# A Nanobody on a Phosphatase Helix: Reading the Interface One Mutation at a Time

What should a binder offer a lysine that stands on a helix with greasy residues close by? That lysine is the most distinctive feature of our site. It is long and positively charged, and it invites a negatively charged partner, while its neighbors ask for something quite different.

The target is a histidine phosphatase family protein from Paenibacillus, and the binder is a nanobody, a single antibody domain that grips with three loops, CDR1 to CDR3. All the structures and outcomes here come from computational models; none has been measured in the laboratory.

Target sequence: MVDITLDDHLYELDIAGWDGRTRDDVAQADPILFEQFTNHPELFHPAQGENFQDLQKRVITFVTSIQVKHVEETILIVSHSGVIKMILDFVESKPLSEYRKRRSIPNGSLSIVSIEEHGAVVELEADVQHLQDLIMA

Starting nanobody: QVQLQESGGGLVQAGGSLRLSCAASAAISDFLIVGWYRQAPGKERAAAAAANDDGNTFAADSVKGRFTISRDNAKNTVYLQMNSLKPEDTAVYYCAALTVGNYPPYYWGQGTQVTVSS

Predicted structure:
Amino acid sequence: MVDITLDDHLYELDIAGWDGRTRDDVAQADPILFEQFTNHPELFHPAQGENFQDLQKRVITFVTSIQVKHVEETILIVSHSGVIKMILDFVESKPLSEYRKRRSIPNGSLSIVSIEEHGAVVELEADVQHLQDLIMA
Amino acid sequence: QVQLQESGGGLVQAGGSLRLSCAASAAISDFLIVGWYRQAPGKERAAAAAANDDGNTFAADSVKGRFTISRDNAKNTVYLQMNSLKPEDTAVYYCAALTVGNYPPYYWGQGTQVTVSS
Repeated sequence: MVDITLDDHLYELDIAGWDGRTRDDVAQADPILFEQFTNHPELFHPAQGENFQDLQKRVITFVTSIQVKHVEETILIVSHSGVIKMILDFVESKPLSEYRKRRSIPNGSLSIVSIEEHGAVVELEADVQHLQDLIMA
Repeated sequence: QVQLQESGGGLVQAGGSLRLSCAASAAISDFLIVGWYRQAPGKERAAAAAANDDGNTFAADSVKGRFTISRDNAKNTVYLQMNSLKPEDTAVYYCAALTVGNYPPYYWGQGTQVTVSS
């Protein structure tokens, strides 16, 4: 039996001012903010909800807690693509300005990171080989 | 460029207490994470305790209930209060800090030796 722990740090980016609106609507209402969201996440500062620095902060807090609590353990983290990208960027020490350079993380994909005293590495990123048999069925 | 300097290490008998200090050259309110890592003889460096800037603290199971990390923003100092020390706590203790706005995001101190005699 595997214990399941819920953690509020793993929710997707909350853009409260965009709830219930289409991409076209938000792009027309504030084209500069929308362009920043799309291409320059480090400059994206909406009036309501989270920016990408807020997401980065809670993701780093979460990874730190896991690193301190689970020495020499293997942990399964189930979360959204935006959170997973942020974890991978943190492991590879990539700045927020490069957040959009990382490819999309497909639903159900598997990523593996190793965190050791000498550093952290991405062992596997966004692997979907296990999903190919299910799709064909 | 941030400098971290540990102090407060030394020799202490089992069951005793020590308080480690880590003075920072920049405002510690700018750090998202502050932490203490330790490296025992012949072992890899491992996290002992950490804190974020919202008051959340984390501790390894081996020190939980005995070690307490804290910040003093006014003194620009991070502390590790170590109680009920055991010989197994003998290690070099390193202060570490992480910011999210600068590269590289991690800063490390030089380390301070803690030796717990039986």

Residues are numbered sequentially along each chain. The lysine is the target's Lys57. In the starting model, the binder's Asp53 and Asp54, both in CDR2, form salt bridges with it. Nearby, the binder's Phe58 lies against the target's Thr61, Ser65 and Val68, and its Leu98 covers Ile60 and Phe90. The starting design is our first running best, and each variant is compared with whichever design holds that place.

## Phenylalanine in place of Leu32

Would you expect phenylalanine in place of Leu32, in CDR1, to loosen this binder's hold on the target? No, the predicted hold is about the same, and the running best stays as it is. Leu32 sits against the target's Lys57 and Ile60, and phenylalanine covers the same two residues. One greasy side chain has replaced another, which probably explains the tie. The model also drops both aspartate salt bridges to Lys57, a loss that the outcome does not reflect.

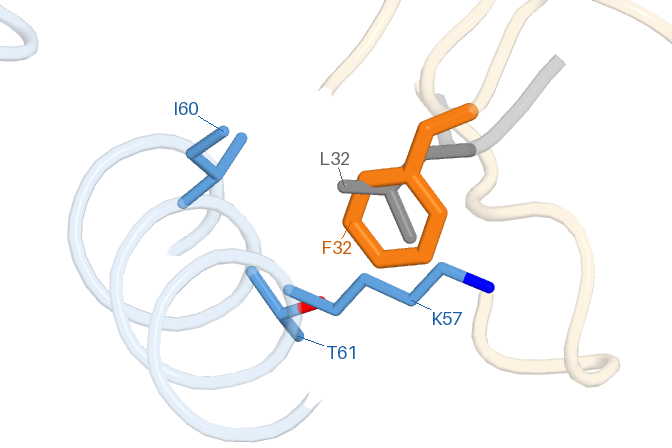
Phenylalanine (orange) in place of Leu32 (gray), with the target's Lys57, Ile60 and Thr61 in blue. Dashes in these pictures mark polar contacts in a single prediction; the description keeps to bonds found in a majority of the models.

## Threonine in place of Val100 and of Tyr103

Say we engineer two CDR3 mutations together, threonine in place of Val100 and threonine in place of Tyr103. Gain, loss, or no real change in binding? No real change is predicted, so neither is carried forward. Val100 touches the target's Gln56, and its replacement has no lasting contact. At 103, threonine still meets Ser93 as tyrosine did. The binder's Pro104 now reaches Phe90, which may offset what is lost.

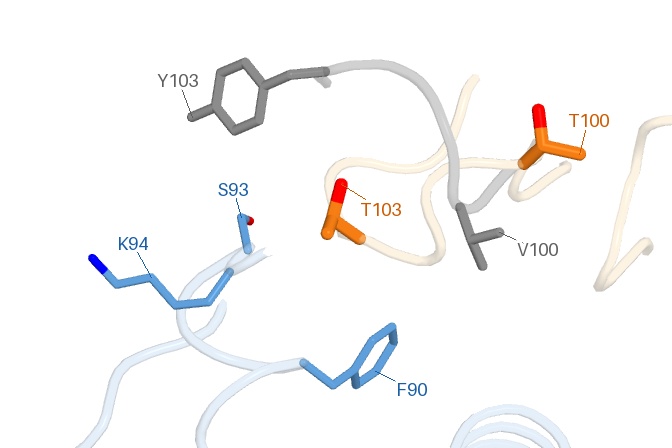
Threonine in place of Val100 and Tyr103, with the old binder laid onto the new pose and the target's Phe90, Ser93 and Lys94 drawn.

## Glutamine in place of Phe58

Compare the variant carrying glutamine in place of Phe58 with the running best: which binds the target more tightly? The running best does, by a wide margin in the prediction. Phe58 lies in CDR2 against the target's Thr61, Ser65 and Val68. The model gives no trustworthy placement for glutamine, so its new contacts can't be read. A likely reason is that a polar chain can't replace the broad, greasy face of an aromatic ring.

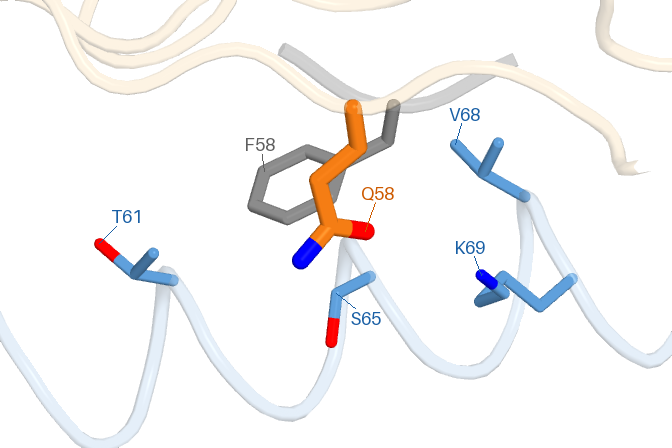
Glutamine in place of Phe58, beside the target's Thr61, Ser65, Val68 and Lys69.

## Tyrosine in place of Phe58

If we keep the ring and swap in tyrosine in place of Phe58, does the binder hold onto the target any differently? Yes, it is predicted to lose hold, again by a large margin, and the mutation is dropped. The same contacts with Thr61, Ser65 and Val68 are at stake, and once more the model can't place the new side chain reliably. Tyrosine is phenylalanine plus a hydroxyl, so the added polar group is the natural suspect.

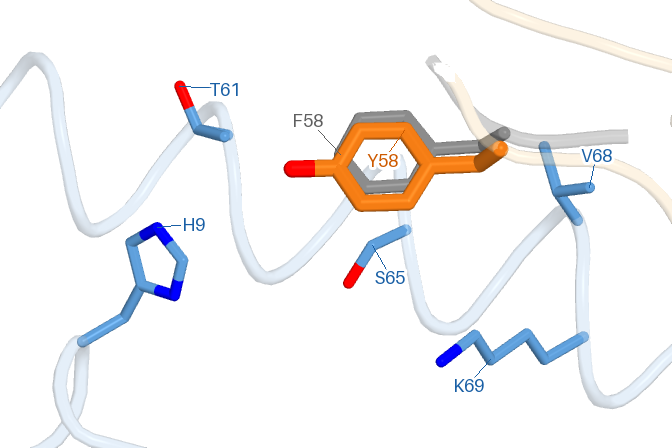
Tyrosine in place of Phe58, with the target's His9, Thr61, Ser65, Val68 and Lys69 drawn.

## Glutamine in place of Asn52

Would you expect glutamine in place of Asn52, also in CDR2, to loosen the binder's hold? Yes, it loosens it severely, according to the prediction, and the running best stands. Asn52 rests against the target's Thr61. Glutamine carries the same amide group on a longer chain, yet its position is too uncertain to interpret. Since the chemistry is so similar, the extra length is the likeliest problem.

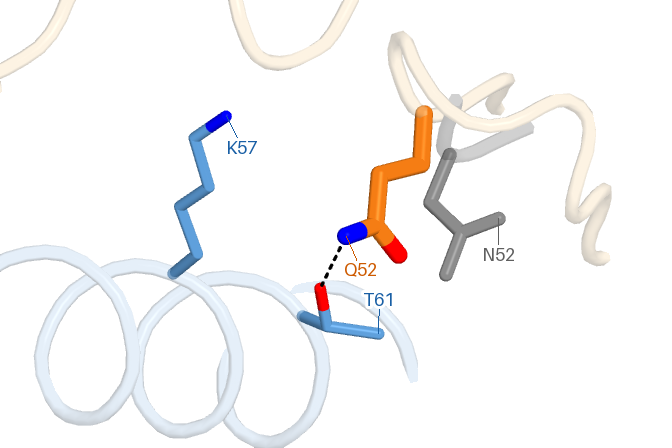
Glutamine in place of Asn52, near the target's Lys57 and Thr61.

## Tyrosine in place of Leu98

Say we engineer tyrosine in place of Leu98 into CDR3. Gain, loss, or no real change? A loss is predicted, a plain one, and leucine stays. Leu98 bridges two greasy target residues, Ile60 and Phe90. The model doesn't place the tyrosine with any confidence. Its greater bulk, its hydroxyl or both may suit this spot poorly.

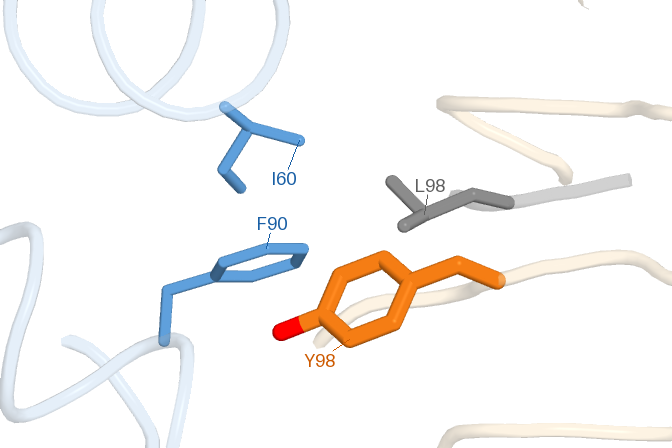
Tyrosine in place of Leu98, with the target's Ile60 and Phe90 in view.

## Histidine in place of Leu32, serine in place of Pro105

Compare the variant with histidine in place of Leu32 and serine in place of Pro105 with the running best: which is the tighter binder? The variant, by a plain margin in the prediction, and both mutations are carried forward. Leu32 offers only greasy contact with the target's Lys57 and Ile60. Histidine keeps that contact, and its side chain adds hydrogen bonds to the backbone of Lys57 and to Thr61. Position 105 has no lasting contact before or after. Histidine's polar ring is a reasonable explanation, but the two mutations were never separated.

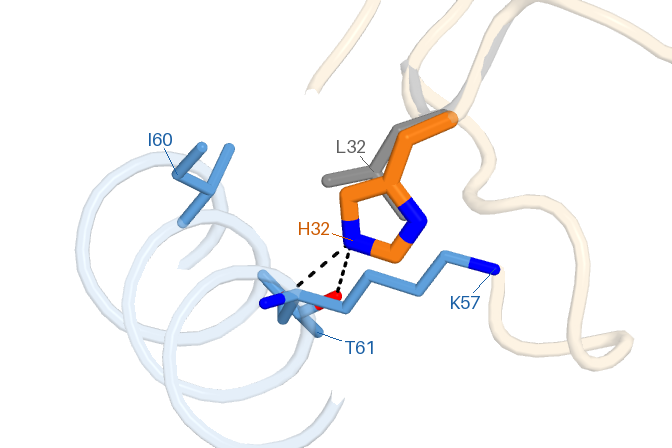
Histidine in place of Leu32, with the target's Lys57, Ile60 and Thr61 drawn.

## Leucine in place of Val100

If we swap in leucine in place of Val100, does the binder hold on any differently? Yes, it is predicted to hold on better, by a plain margin, and leucine joins the running best. In the current model Val100 touches the target's Lys57 and Ile60, while leucine keeps only Lys57. Around it, though, Pro104 takes up contact with Ile60, and Asp54 regains its salt bridge with Lys57. Leucine's slightly larger greasy side chain may favor this arrangement.

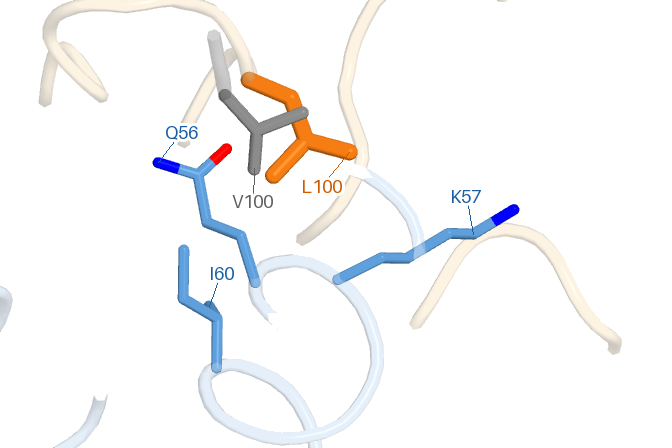
Leucine in place of Val100, beside the target's Gln56, Lys57 and Ile60.

## Asparagine in place of Asp53

Would you expect asparagine in place of Asp53 to loosen the hold? Yes, and the predicted loss is large, so aspartate stays. Asp53 forms a salt bridge with the target's Lys57. Asparagine is nearly the same size but has no charge, so it can't form that bridge, which probably accounts for much of the damage. Where asparagine would sit instead, the model can't say with confidence.

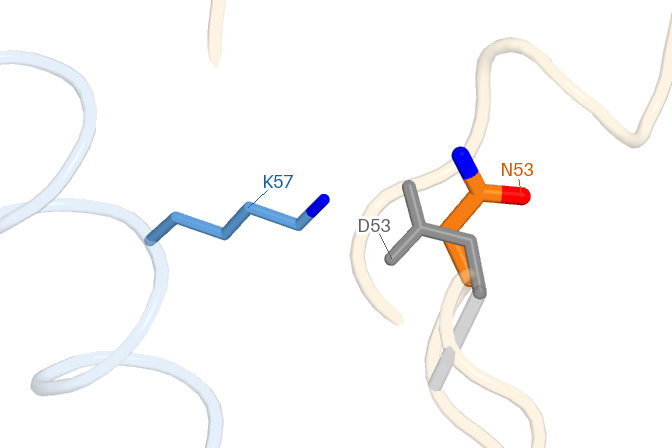
Asparagine in place of Asp53, the variant laid onto the earlier design's pose, with the target's Lys57 drawn.

## Glutamine in place of Ile33

Say we engineer glutamine in place of Ile33, in CDR1. Gain, loss, or no real change? A plain loss is predicted, and the running best is kept. Ile33 nestles against the target's Ile60 and Thr64. Glutamine forms a hydrogen bond with Thr64 but gives up Ile60. Next door, His32 loses its hydrogen bond to the Lys57 backbone. One new polar contact seems not to repay the lost greasy one.

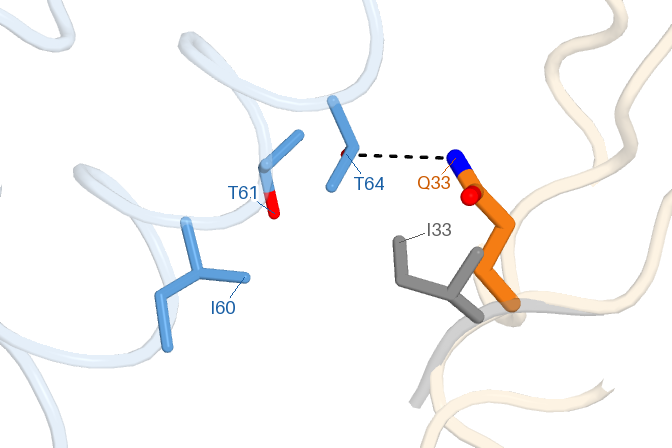
Glutamine in place of Ile33, with the target's Ile60, Thr61 and Thr64 shown.

## Leucine in place of Gly101

Compare the variant with leucine in place of Gly101 with the running best: which binds more tightly? The running best does, by a plain predicted margin. Gly101, in CDR3, makes a hydrogen bond from its backbone to the target's Gln56. With leucine the bond disappears, and the new side chain finds no lasting contact of its own. Asp54 also loses its bridge to Lys57. Glycine has no side chain to accommodate, so leucine's bulk is a likely cause.

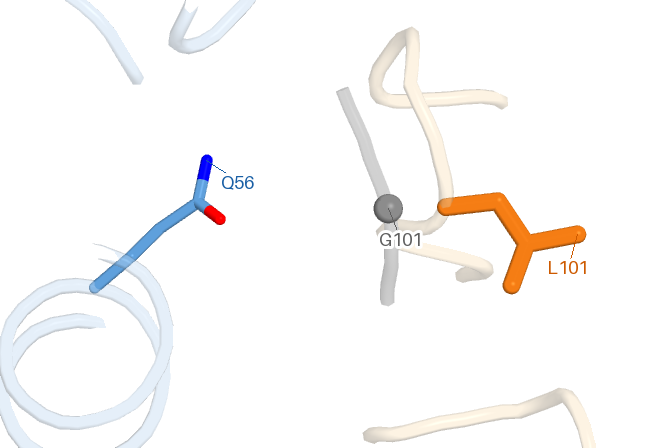
Leucine in place of Gly101, near the target's Gln56.

## Aspartate in place of Asn52

If we swap in aspartate in place of Asn52, does the binder hold on any differently? Yes, better, by a plain margin in the prediction, and aspartate is carried forward. Asn52 already hydrogen-bonds to the target's Thr61 in the running best. Aspartate keeps that bond and lies more closely against the same residue. It is almost the same size as asparagine but negatively charged, which may help on a surface that also presents Lys57.

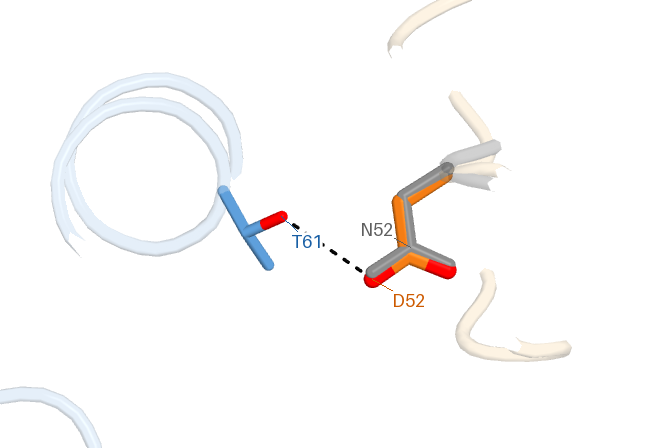
Aspartate in place of Asn52, with the target's Thr61 drawn.

## Tyrosine in place of His32, leucine in place of Phe58

Would you expect tyrosine in place of His32 together with leucine in place of Phe58 to loosen the hold? Yes, by a large predicted margin, and neither is kept. Tyrosine still touches the target's Lys57 and Ile60 and hydrogen-bonds to Thr61, but the bond to the Lys57 backbone is gone. Leucine keeps Ser65 and Val68 while losing Thr61 and Lys69. Ile33 also lets go of Ile60 and Thr64. Leucine's smaller, ringless surface may contribute, though the pair can't be untangled.

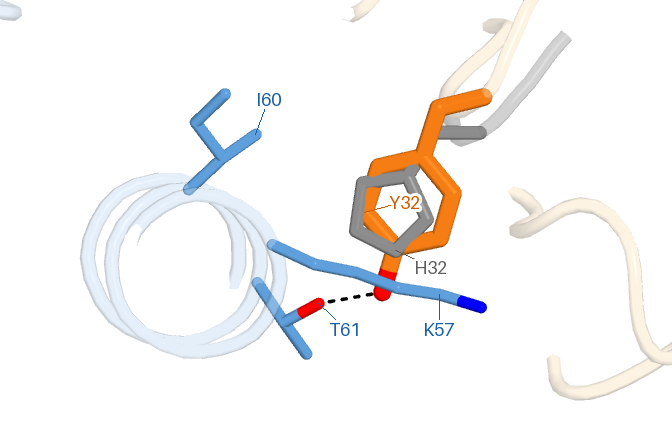
Tyrosine in place of His32, with the target's Lys57, Ile60 and Thr61 drawn.

## Leucine in place of His32, asparagine in place of Asp52

Say we engineer leucine in place of His32 and asparagine in place of Asp52, restoring the starting residue at both positions. Gain, loss, or no real change? A plain loss is predicted, and the running best remains. Leucine still covers the target's Lys57 and Ile60 but can't make histidine's side-chain hydrogen bonds. Asparagine keeps both its bond to Thr61 and its contact there. The visible losses therefore lie mostly at 32 and in CDR3, where Gly101 drops its bond to Gln56, but the shares remain unknown.

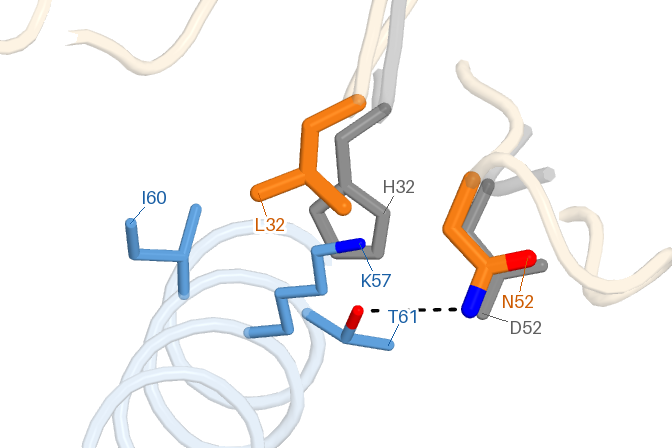
Leucine in place of His32 and asparagine in place of Asp52, with the target's Lys57, Ile60 and Thr61.

## Tyrosine in place of Ile33

Compare the variant with tyrosine in place of Ile33 with the running best: which binds more tightly? The running best, and the predicted gap is large. Isoleucine's contacts with the target's Ile60 and Thr64 are what the mutation puts at risk, and the model offers no dependable view of what tyrosine does instead. Tyrosine is much bulkier and carries a polar hydroxyl, so a poor fit is plausible.

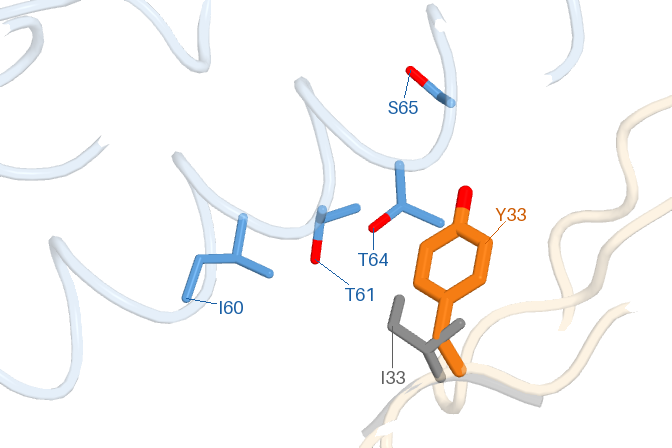
Tyrosine in place of Ile33, beside the target's Ile60, Thr61, Thr64 and Ser65.

## Glycine in place of Ala50, leucine in place of Phe58

If we swap in glycine in place of Ala50 and leucine in place of Phe58, does the binder hold on any differently? Yes, it is predicted to lose hold badly, and both mutations are dropped. Ala50 only grazes the target's Thr64 and Val68, and glycine loses even that. Leucine keeps Ser65, Val68 and Lys69 but not Thr61, and Asp52 loses its hydrogen bond to Thr61. Losing the aromatic ring may matter most, but this pair doesn't prove it.

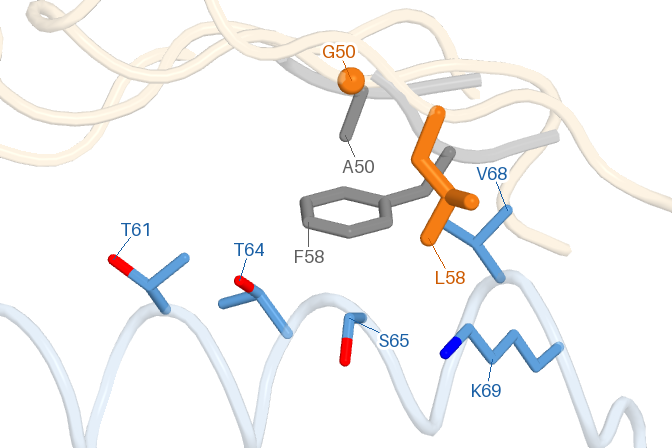
Glycine in place of Ala50 and leucine in place of Phe58, with the target's Thr61, Thr64, Ser65, Val68 and Lys69.

## Isoleucine in place of Leu100 and of Asn102

Would you expect isoleucine in place of Leu100 and of Asn102 to loosen the hold? Yes, to a plain degree in the prediction, and the running best stays. At 100, isoleucine still touches the target's Lys57. At 102, asparagine's side chain hydrogen-bonds to Ser97 and to the backbone of Leu96 and Ser97. Isoleucine can't, and keeps only a backbone-to-backbone bond with Leu96. That lost polarity is a sensible suspect, though the mutations came together.

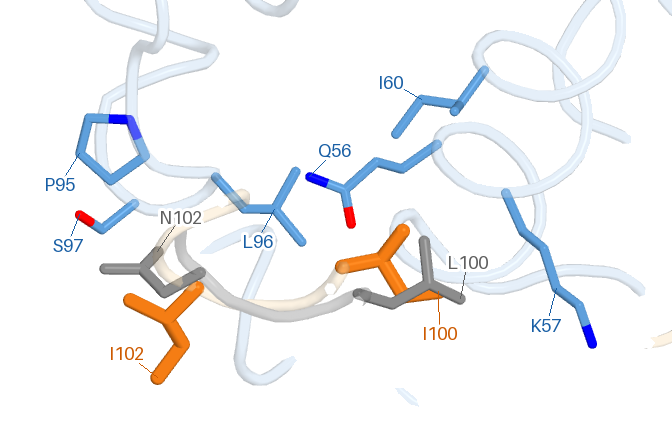
Isoleucine in place of Leu100 and Asn102, with the target's Gln56, Lys57, Ile60, Pro95, Leu96 and Ser97.

## Tyrosine in place of Asp52

Say we engineer tyrosine in place of Asp52. Gain, loss, or no real change? A large loss is predicted, and aspartate stays. Asp52 both touches and hydrogen-bonds to the target's Thr61. Tyrosine removes the charge and adds a great deal of bulk, either of which could be to blame, and its own placement is too uncertain to settle the matter.

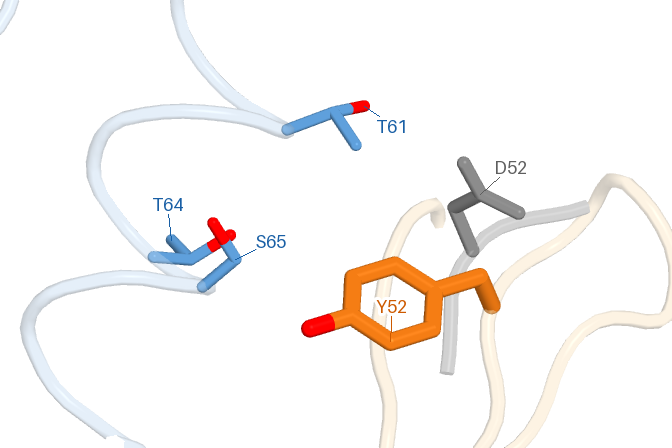
Tyrosine in place of Asp52, with the target's Thr61, Thr64 and Ser65 drawn.

## The design that remains

The overall best is the variant that gained aspartate in place of Asn52, on top of histidine at 32, leucine at 100 and serine at 105. It is predicted to bind far better than the starting design, though confidence in its modelled interface is only moderate.

Final nanobody: QVQLQESGGGLVQAGGSLRLSCAASAAISDFHIVGWYRQAPGKERAAAAAADDDGNTFAADSVKGRFTISRDNAKNTVYLQMNSLKPEDTAVYYCAALTLGNYPSYYWGQGTQVTVSS

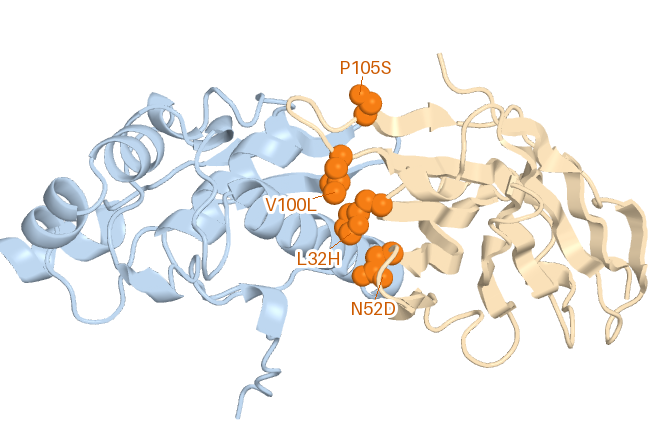
The whole final complex, target in pale blue and binder in pale orange, with the side chains that differ from the start as orange spheres.

## What this target wants from a binder

What do the predictions favor? Start with the target's Lys57. They favor a negative charge at binder position 53, where asparagine costs a great deal. Beside it, position 52 wants a short polar side chain facing Thr61. Aspartate does better than asparagine, while glutamine and tyrosine both do badly.

Next, the greasy patches. Position 58 favors phenylalanine: glutamine and tyrosine fail alone, and leucine fails in both pairs that include it. Isoleucine at 33 and leucine at 98 are also best left as they are, since the more polar or bulkier replacements tried there lose ground.

At 32, histidine looks best because it combines greasy contact with hydrogen bonds, but its gain arrived with serine at 105, and its replacements were tested only alongside other mutations. In CDR3, leucine at 100 and glycine at 101 are favored. Asparagine at 102 looks valuable for its bonds to the loop at Leu96 and Ser97, though it was tested only in a pair.

What should we avoid? Extra length at 52, a side chain at 101, a lost charge at 53, and polar groups pushed into the greasy contacts at 33 and 58. One question stays open: the binder's Glu44 sits near the target's Glu117, two like charges that no variant here addresses by changing Glu44.